The target is a bacterial protein of the GIY-YIG nuclease family, possibly a single domain of it. Its binding site spans helices, strands and loops, and the binder is a 117-residue nanobody.

Target sequence: MKNVTYILKCSDNSLYTGWTNDIKHRLKMHNEGKGAKYTRGRGPVELVYLEEFDTKQEAMSKEAKIKRLTRKEKLLLIENYQQEQKLNLEH

Starting binder: QWQLVESGGGLVQAGGSLRLSCTASGFSLSLREVGWYRQTAGNEREWVAFIYFLNITIYADSVKGRFTISRDNAKNTVYLQMNSLKPEDTAVYYCAARDRSRGAYSWGQGTPVTVSS

Backbone model:
Amino acid sequence: MKNVTYILKCSDNSLYTGWTNDIKHRLKMHNEGKGAKYTRGRGPVELVYLEEFDTKQEAMSKEAKIKRLTRKEKLLLIENYQQEQKLNLEH
Amino acid sequence: QWQLVESGGGLVQAGGSLRLSCTASGFSLSLREVGWYRQTAGNEREWVAFIYFLNITIYADSVKGRFTISRDNAKNTVYLQMNSLKPEDTAVYYCAARDRSRGAYSWGQGTPVTVSS
Repeated sequence: MKNVTYILKCSDNSLYTGWTNDIKHRLKMHNEGKGAKYTRGRGPVELVYLEEFDTKQEAMSKEAKIKRLTRKEKLLLIENYQQEQKLNLEH
Repeated sequence: QWQLVESGGGLVQAGGSLRLSCTASGFSLSLREVGWYRQTAGNEREWVAFIYFLNITIYADSVKGRFTISRDNAKNTVYLQMNSLKPEDTAVYYCAARDRSRGAYSWGQGTPVTVSS
């Protein structure tokens, strides 16, 4: 399973940053209202950022860096990420 | 106008298969989370399957291993392949996508599925 750092956009437009080694299970938990305390009652969630790492330690480190960002900085990170993904999907 | 249209529902015997389609007009599904939901009489809609813009897919426990969600960006369509159908799968099936400009889900009209024993 791949280690990932991710950002969710909740139904109230709030942003949640996390890490996991099983993104499918984590998304299922969030949508079933069994996810993190912050996201409970705010589903369904959008997956707006996903970065893969070889190790748990790298994913946790990136999660911590993202959590220190302001909302504005997170939105810029997400926008740049999504623009890159849009270009890749157009291939 | 922004529209979602479901199709492919019908009557099928238990153990059979159906393929539902959800086609969008007026907007693109290629970078959107799209979900299938179902509703039985007297109950709230329950989620069945989601597909995320990275083609990450998740399924409700009751359908995992039997249903497959997929996307065809060229046709602007999301599919739900339903195999090994059971009478308990009888419901009206809806597709939904988030309208990012409005911040709310858009829903199709629903397509009824009946699975007879």

Numbering is sequential along each chain and follows no antibody scheme. At the start, the binder's CDR2 lies against target K24, L27, K28, N31, P44, L47, L50, Y81 and Q85. CDR1 reaches target E46, L47, K86 and L89, CDR3 meets target P44 and E46, and the framework touches target K28 and E32. All structures and binding effects here, however plausible, are computed and not measured.

Each step modifies the incumbent, the best design so far. Step 1 pairs E33D in CDR1 with R100Q in CDR3. In this binder, the pair does not appreciably alter predicted binding. Binder E33 hydrogen-bonds to the backbone of target L47 but rests against the like-charged target E46. The shorter aspartate makes no steady contact, so losing a bond may offset losing a repulsion. Binder position 100 only trades a grazing contact with target Q82 for one with E46. Neither change is kept.

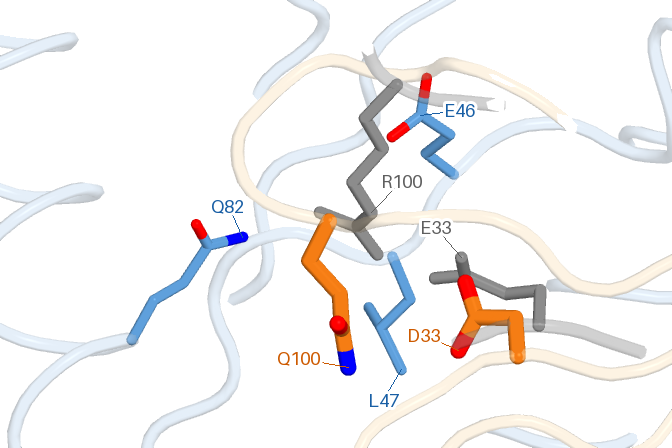
E33D and R100Q beside target E46, L47 and Q82, with old side chains gray, new ones orange and target residues blue. The close-ups each come from a single predicted structure, whose polar contacts are dashed; the discussion ignores those that don't recur across predictions.

Step 2 makes R100S and G103N, both in CDR3. What they produce is tighter predicted binding. Where the arginine only brushes target Q82, binder S100 forms a backbone hydrogen bond to target K9 and a hydrogen bond to target E46. Binder N103, replacing a glycine with no steady contact, sits against target S11 and bonds to its backbone and to target N13. These polar links appear to outweigh losses elsewhere: binder E33 loosens from target E46 and L47, and binder F50 leaves target P44. Neither change can be credited alone, and both enter the incumbent.

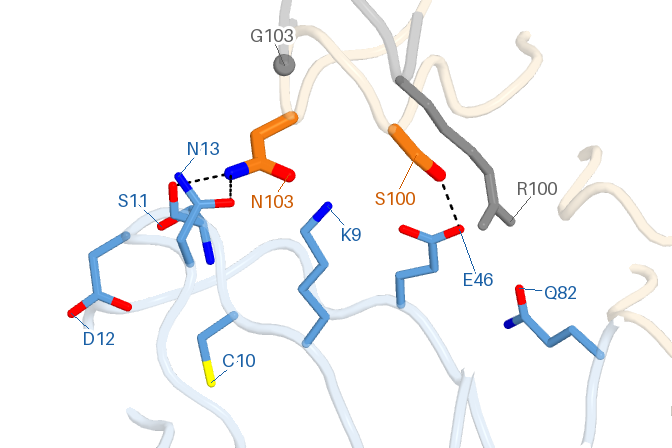
R100S and G103N with target K9, S11, N13, E46 and Q82.

Step 3 is Y52I in CDR2. Predicted affinity class: severely compromised. Binder Y52 lies against target L27 and L47 and hydrogen-bonds to target N31, whereas the variant cannot be placed reliably. Isoleucine is hydrophobic, but probably lacks the reach of the ring and has no hydroxyl to offer. The tyrosine stays.

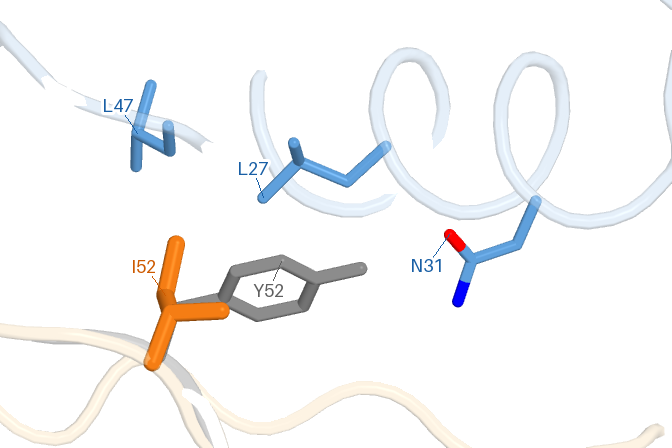
Y52I laid onto the earlier design's pose, near target L27, N31 and L47.

In step 4, if L31N and E33N are applied to CDR1, binding is expected to go down. Binder L31 rests on target K86 and L89, while binder E33 by now only skims target V45 and E46. The variant's pose is uncertain. A polar amide may suit the leucine's hydrophobic surroundings poorly, but the two changes cannot be separated, and both are dropped.

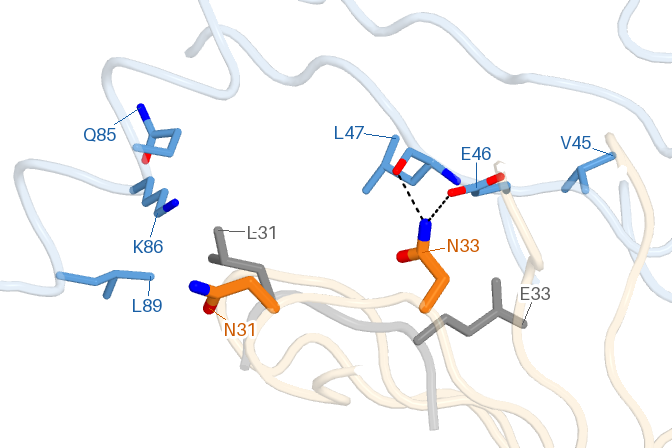
L31N and E33N with target V45, E46, K86 and L89.

Step 5 combines Y52M in CDR2 with R98L in CDR3. In this binder, they sharply reduce predicted binding. They remove the ring that meets target L27, L47 and N31 and the arginine that lies along target E46, and no dependable pose results. Losing the ring would fit step 3, though R98L may contribute. The incumbent stands.

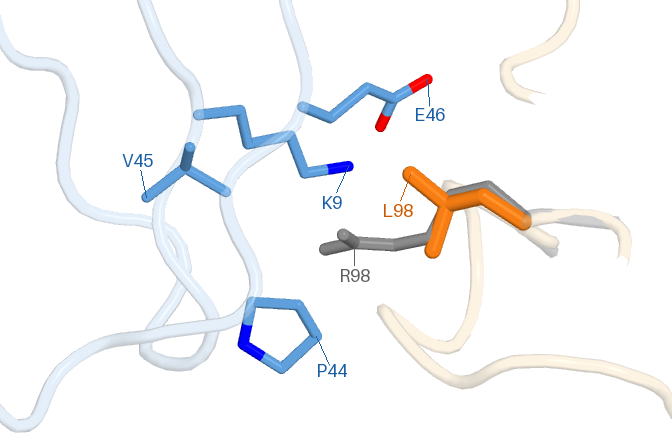
R98L laid onto the earlier design's pose, near target K9, P44, V45 and E46.

What S100Y produces in step 6 is weaker modelled binding. The CDR3 serine bonds to target K9 and E46, while the tyrosine variant has no trustworthy placement. A bulky ring may keep the loop from approaching closely enough to make those bonds. The serine is retained.

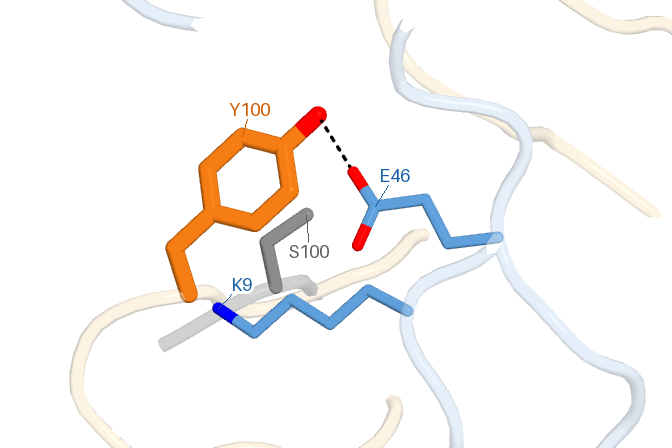
S100Y with target K9 and E46.

Step 7 is I58D in CDR2. Expected affinity class: heavily compromised. Binder I58 nestles against target K24, L27 and K28, and the variant has no reliable pose. Two lysines might seem to invite an acid, but their hydrocarbon stems and the leucine probably form a hydrophobic surface on which burying a charge is costly. The change is discarded.

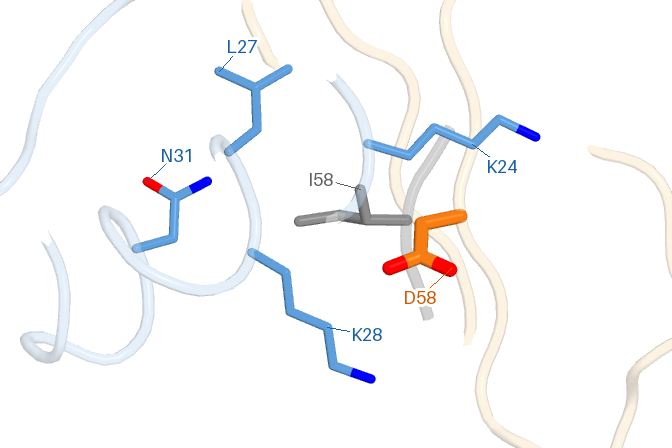
I58D with target K24, L27, K28 and N31.

In step 8, if Y52F is applied to CDR2, binding is predicted to fall, though less than with Y52I. Phenylalanine retains a ring that could cover target L27 and L47 but lacks the hydroxyl that bonds to target N31. Its pose is uncertain, yet the comparison suggests that ring and hydroxyl both help. The incumbent keeps Y52.

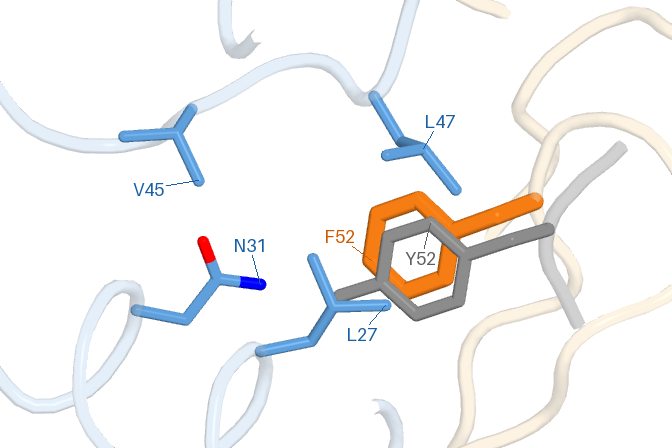
Y52F with target L27, N31, V45 and L47.

Step 9 joins I58Y in CDR2 to Y105V in CDR3. In this binder, the pair greatly reduces computed binding. Binder I58 contacts target K24, L27 and K28, and binder Y105 covers target P44, but the variant cannot be positioned with confidence. Crowding at the first site, lost ring-to-proline packing at the second, or both could be responsible. Neither change is adopted.

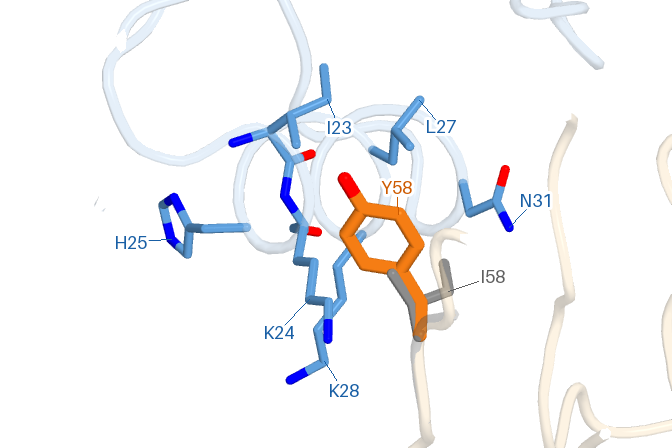
I58Y laid onto the earlier design's pose, near target K24, L27, K28 and N31.

Step 10 makes R98K and S100H in CDR3. What they produce is essentially unaltered predicted binding. The arginine's packing against target E46 gives way to light contacts with target C10, S11 and E46, and the histidine grazes E46 without the serine's hydrogen bonds. Binder E33 settles against target E46 and binder I58 against target N31, which may compensate. The incumbent is unchanged.

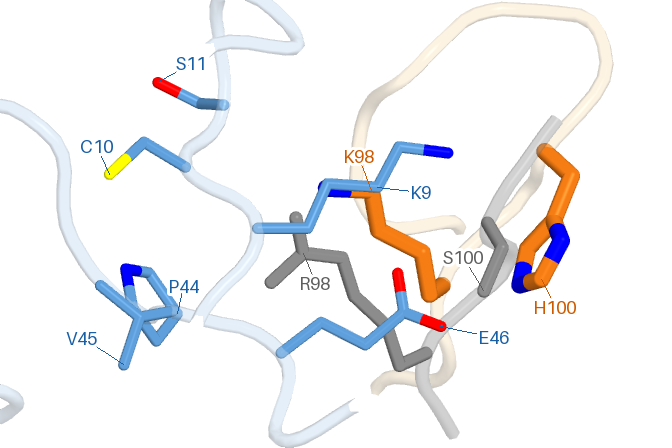
R98K and S100H with target K9, C10, S11 and E46.

Step 11 is I56R in CDR2. Modelled affinity class: strongly compromised. Binder I56 makes only glancing contact with target I23, K24, L27, L47 and L50, and the variant has no credible pose. Such light contacts do not explain so large a loss by themselves, but a long cation probably fits badly among hydrophobic residues and a lysine. The isoleucine remains.

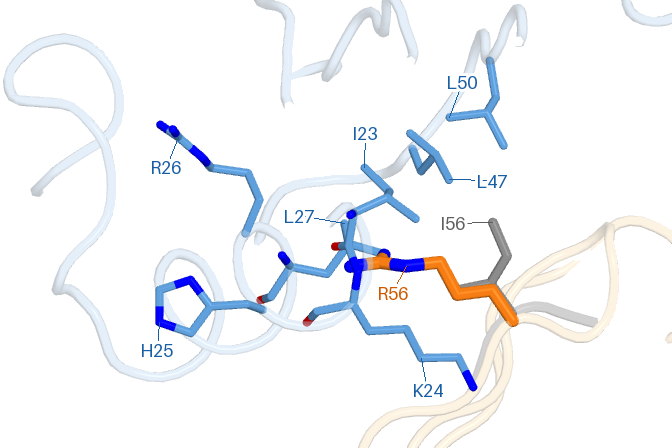
I56R laid onto the earlier design's pose, near target I23, K24, L27, L47 and L50.

In step 12, if E33Q is applied to CDR1, binding is expected to go up. The glutamate hardly engages target V45 and E46, whereas glutamine lies against E46 and hydrogen-bonds to the backbone of target V45 and L47. A neutral amide of the same length presumably avoids charge repulsion, and it can both donate and accept hydrogen bonds. Binder W47 and F50 gain packing against target N31 and P44 respectively, although binder N103 loses its packing against target S11 and binder D61 nears the like-charged target E32. E33Q joins the incumbent.

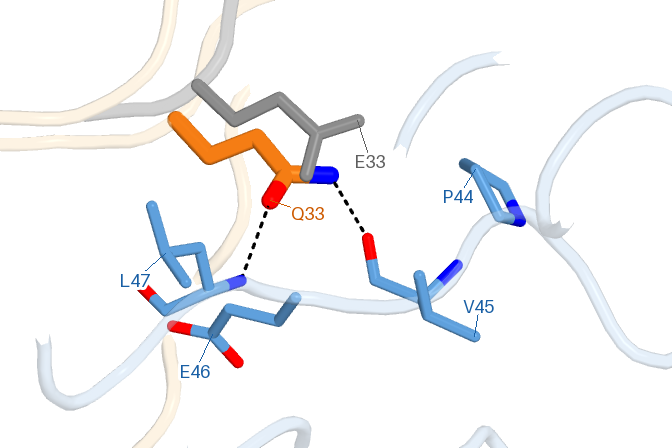
E33Q with target P44, V45, E46 and L47.

Step 13 is R98Y in CDR3. In this binder, it greatly boosts predicted binding. The incumbent's R98 forms a salt bridge with target E46 but also sits near the positive target K9. Tyrosine gives up the bridge and lies against both P44 and E46 of the target, so broader packing without repulsion appears to be worth more than the ion pair. Binder L54, I56 and I58 gain contacts with target Q85, L50 and K28 respectively. Binder D61 eases away from target E32, and binder F50 leaves target P44. R98Y is carried forward.

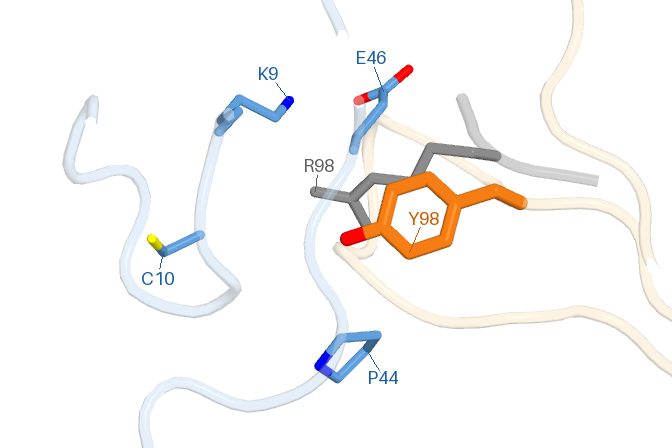
R98Y with target K9, C10, P44 and E46.

What Q33N produces in step 14 is much weaker predicted binding. Asparagine still touches target E46 but, being one methylene shorter, apparently cannot reach the backbone of target V45 and L47. Binder Y98 shifts from target P44 to pack and hydrogen-bond with target K9, while binder L54 and I56 lose their new contacts. The glutamine stays.

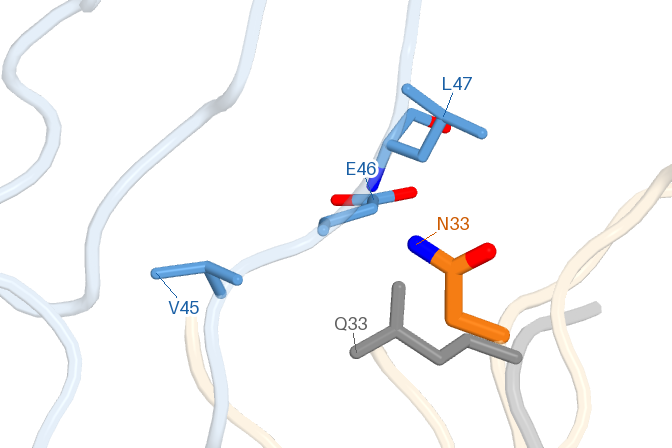
Q33N with target V45, E46 and L47.

Step 15 is S100K in CDR3. Predicted affinity class: severely compromised. Lysine might be expected to pair with target E46, but it only brushes that residue and target Q82, and both of the serine's hydrogen bonds disappear. Binder N103 loses its bond to target S11, and binder Y98 and I56 leave target P44 and L50, although binder F50 regains P44. The long side chain seems to unseat the loop, and it is not kept.

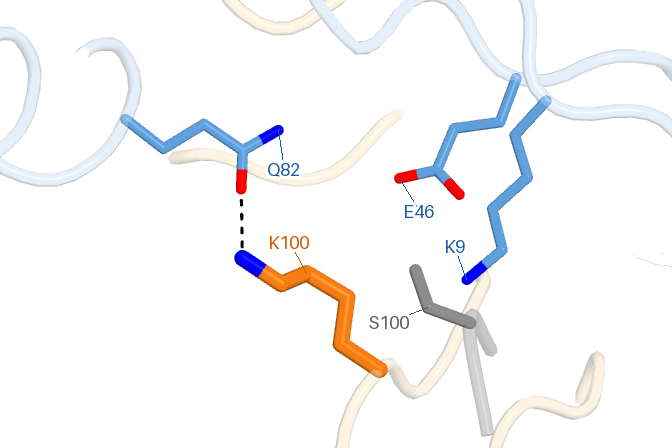
S100K with target K9, E46 and Q82.

In step 16, if Q33L is applied to CDR1, binding is predicted to drop. Leucine only skims target V45 and E46, and its side chain cannot replace glutamine's hydrogen bonds to the target backbone, which likely accounts for the loss. The penalty is smaller than for asparagine, perhaps because contacts elsewhere survive. The incumbent keeps Q33.

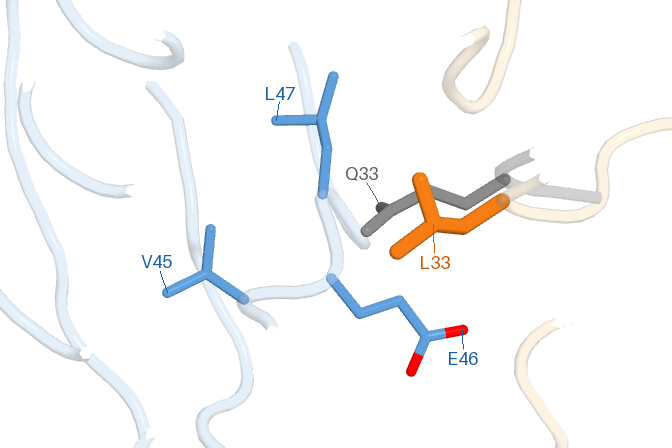
Q33L with target V45, E46 and L47.

The best design is the one from step 13, carrying E33Q, R98Y, R100S and G103N. Its predicted binding is far better than that of the starting binder, and its interface is modelled with moderate confidence.

Final binder: QWQLVESGGGLVQAGGSLRLSCTASGFSLSLRQVGWYRQTAGNEREWVAFIYFLNITIYADSVKGRFTISRDNAKNTVYLQMNSLKPEDTAVYYCAAYDSSRNAYSWGQGTPVTVSS

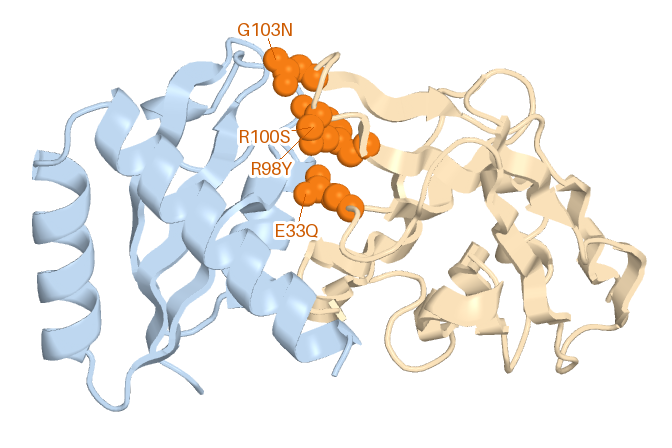
The whole final complex, with the target pale blue, the binder pale orange and side chains that differ from the start as orange spheres.

Against this target, the predictions favor a hydrophobic CDR2, with binder Y52 over target L27 and L47, binder I56 by target L50, and binder I58 against target K24, L27 and K28. Tyrosine is the best residue tried at 52, although its bond to target N31 is absent from the final model. Around target E46, they favor neutral binder side chains of suitable reach: glutamine at 33 to bond to the target backbone, tyrosine at 98 to cover target P44 and E46, and a small serine at 100, accompanied by asparagine at 103, to link with target K9, S11 and N13. Binder L31, W47, F50, F53, L54 and D61 complete the interface, but none is tested alone.

The predictions disfavor arginine at binder position 56, aspartate at 58, loss of the ring or hydroxyl at 52, a shorter amide or a leucine in place of glutamine at 33, and tyrosine or lysine at 100. A nearby opposite charge on the target is a poor guide here, since packing and well-placed hydrogen bonds appear to count for more.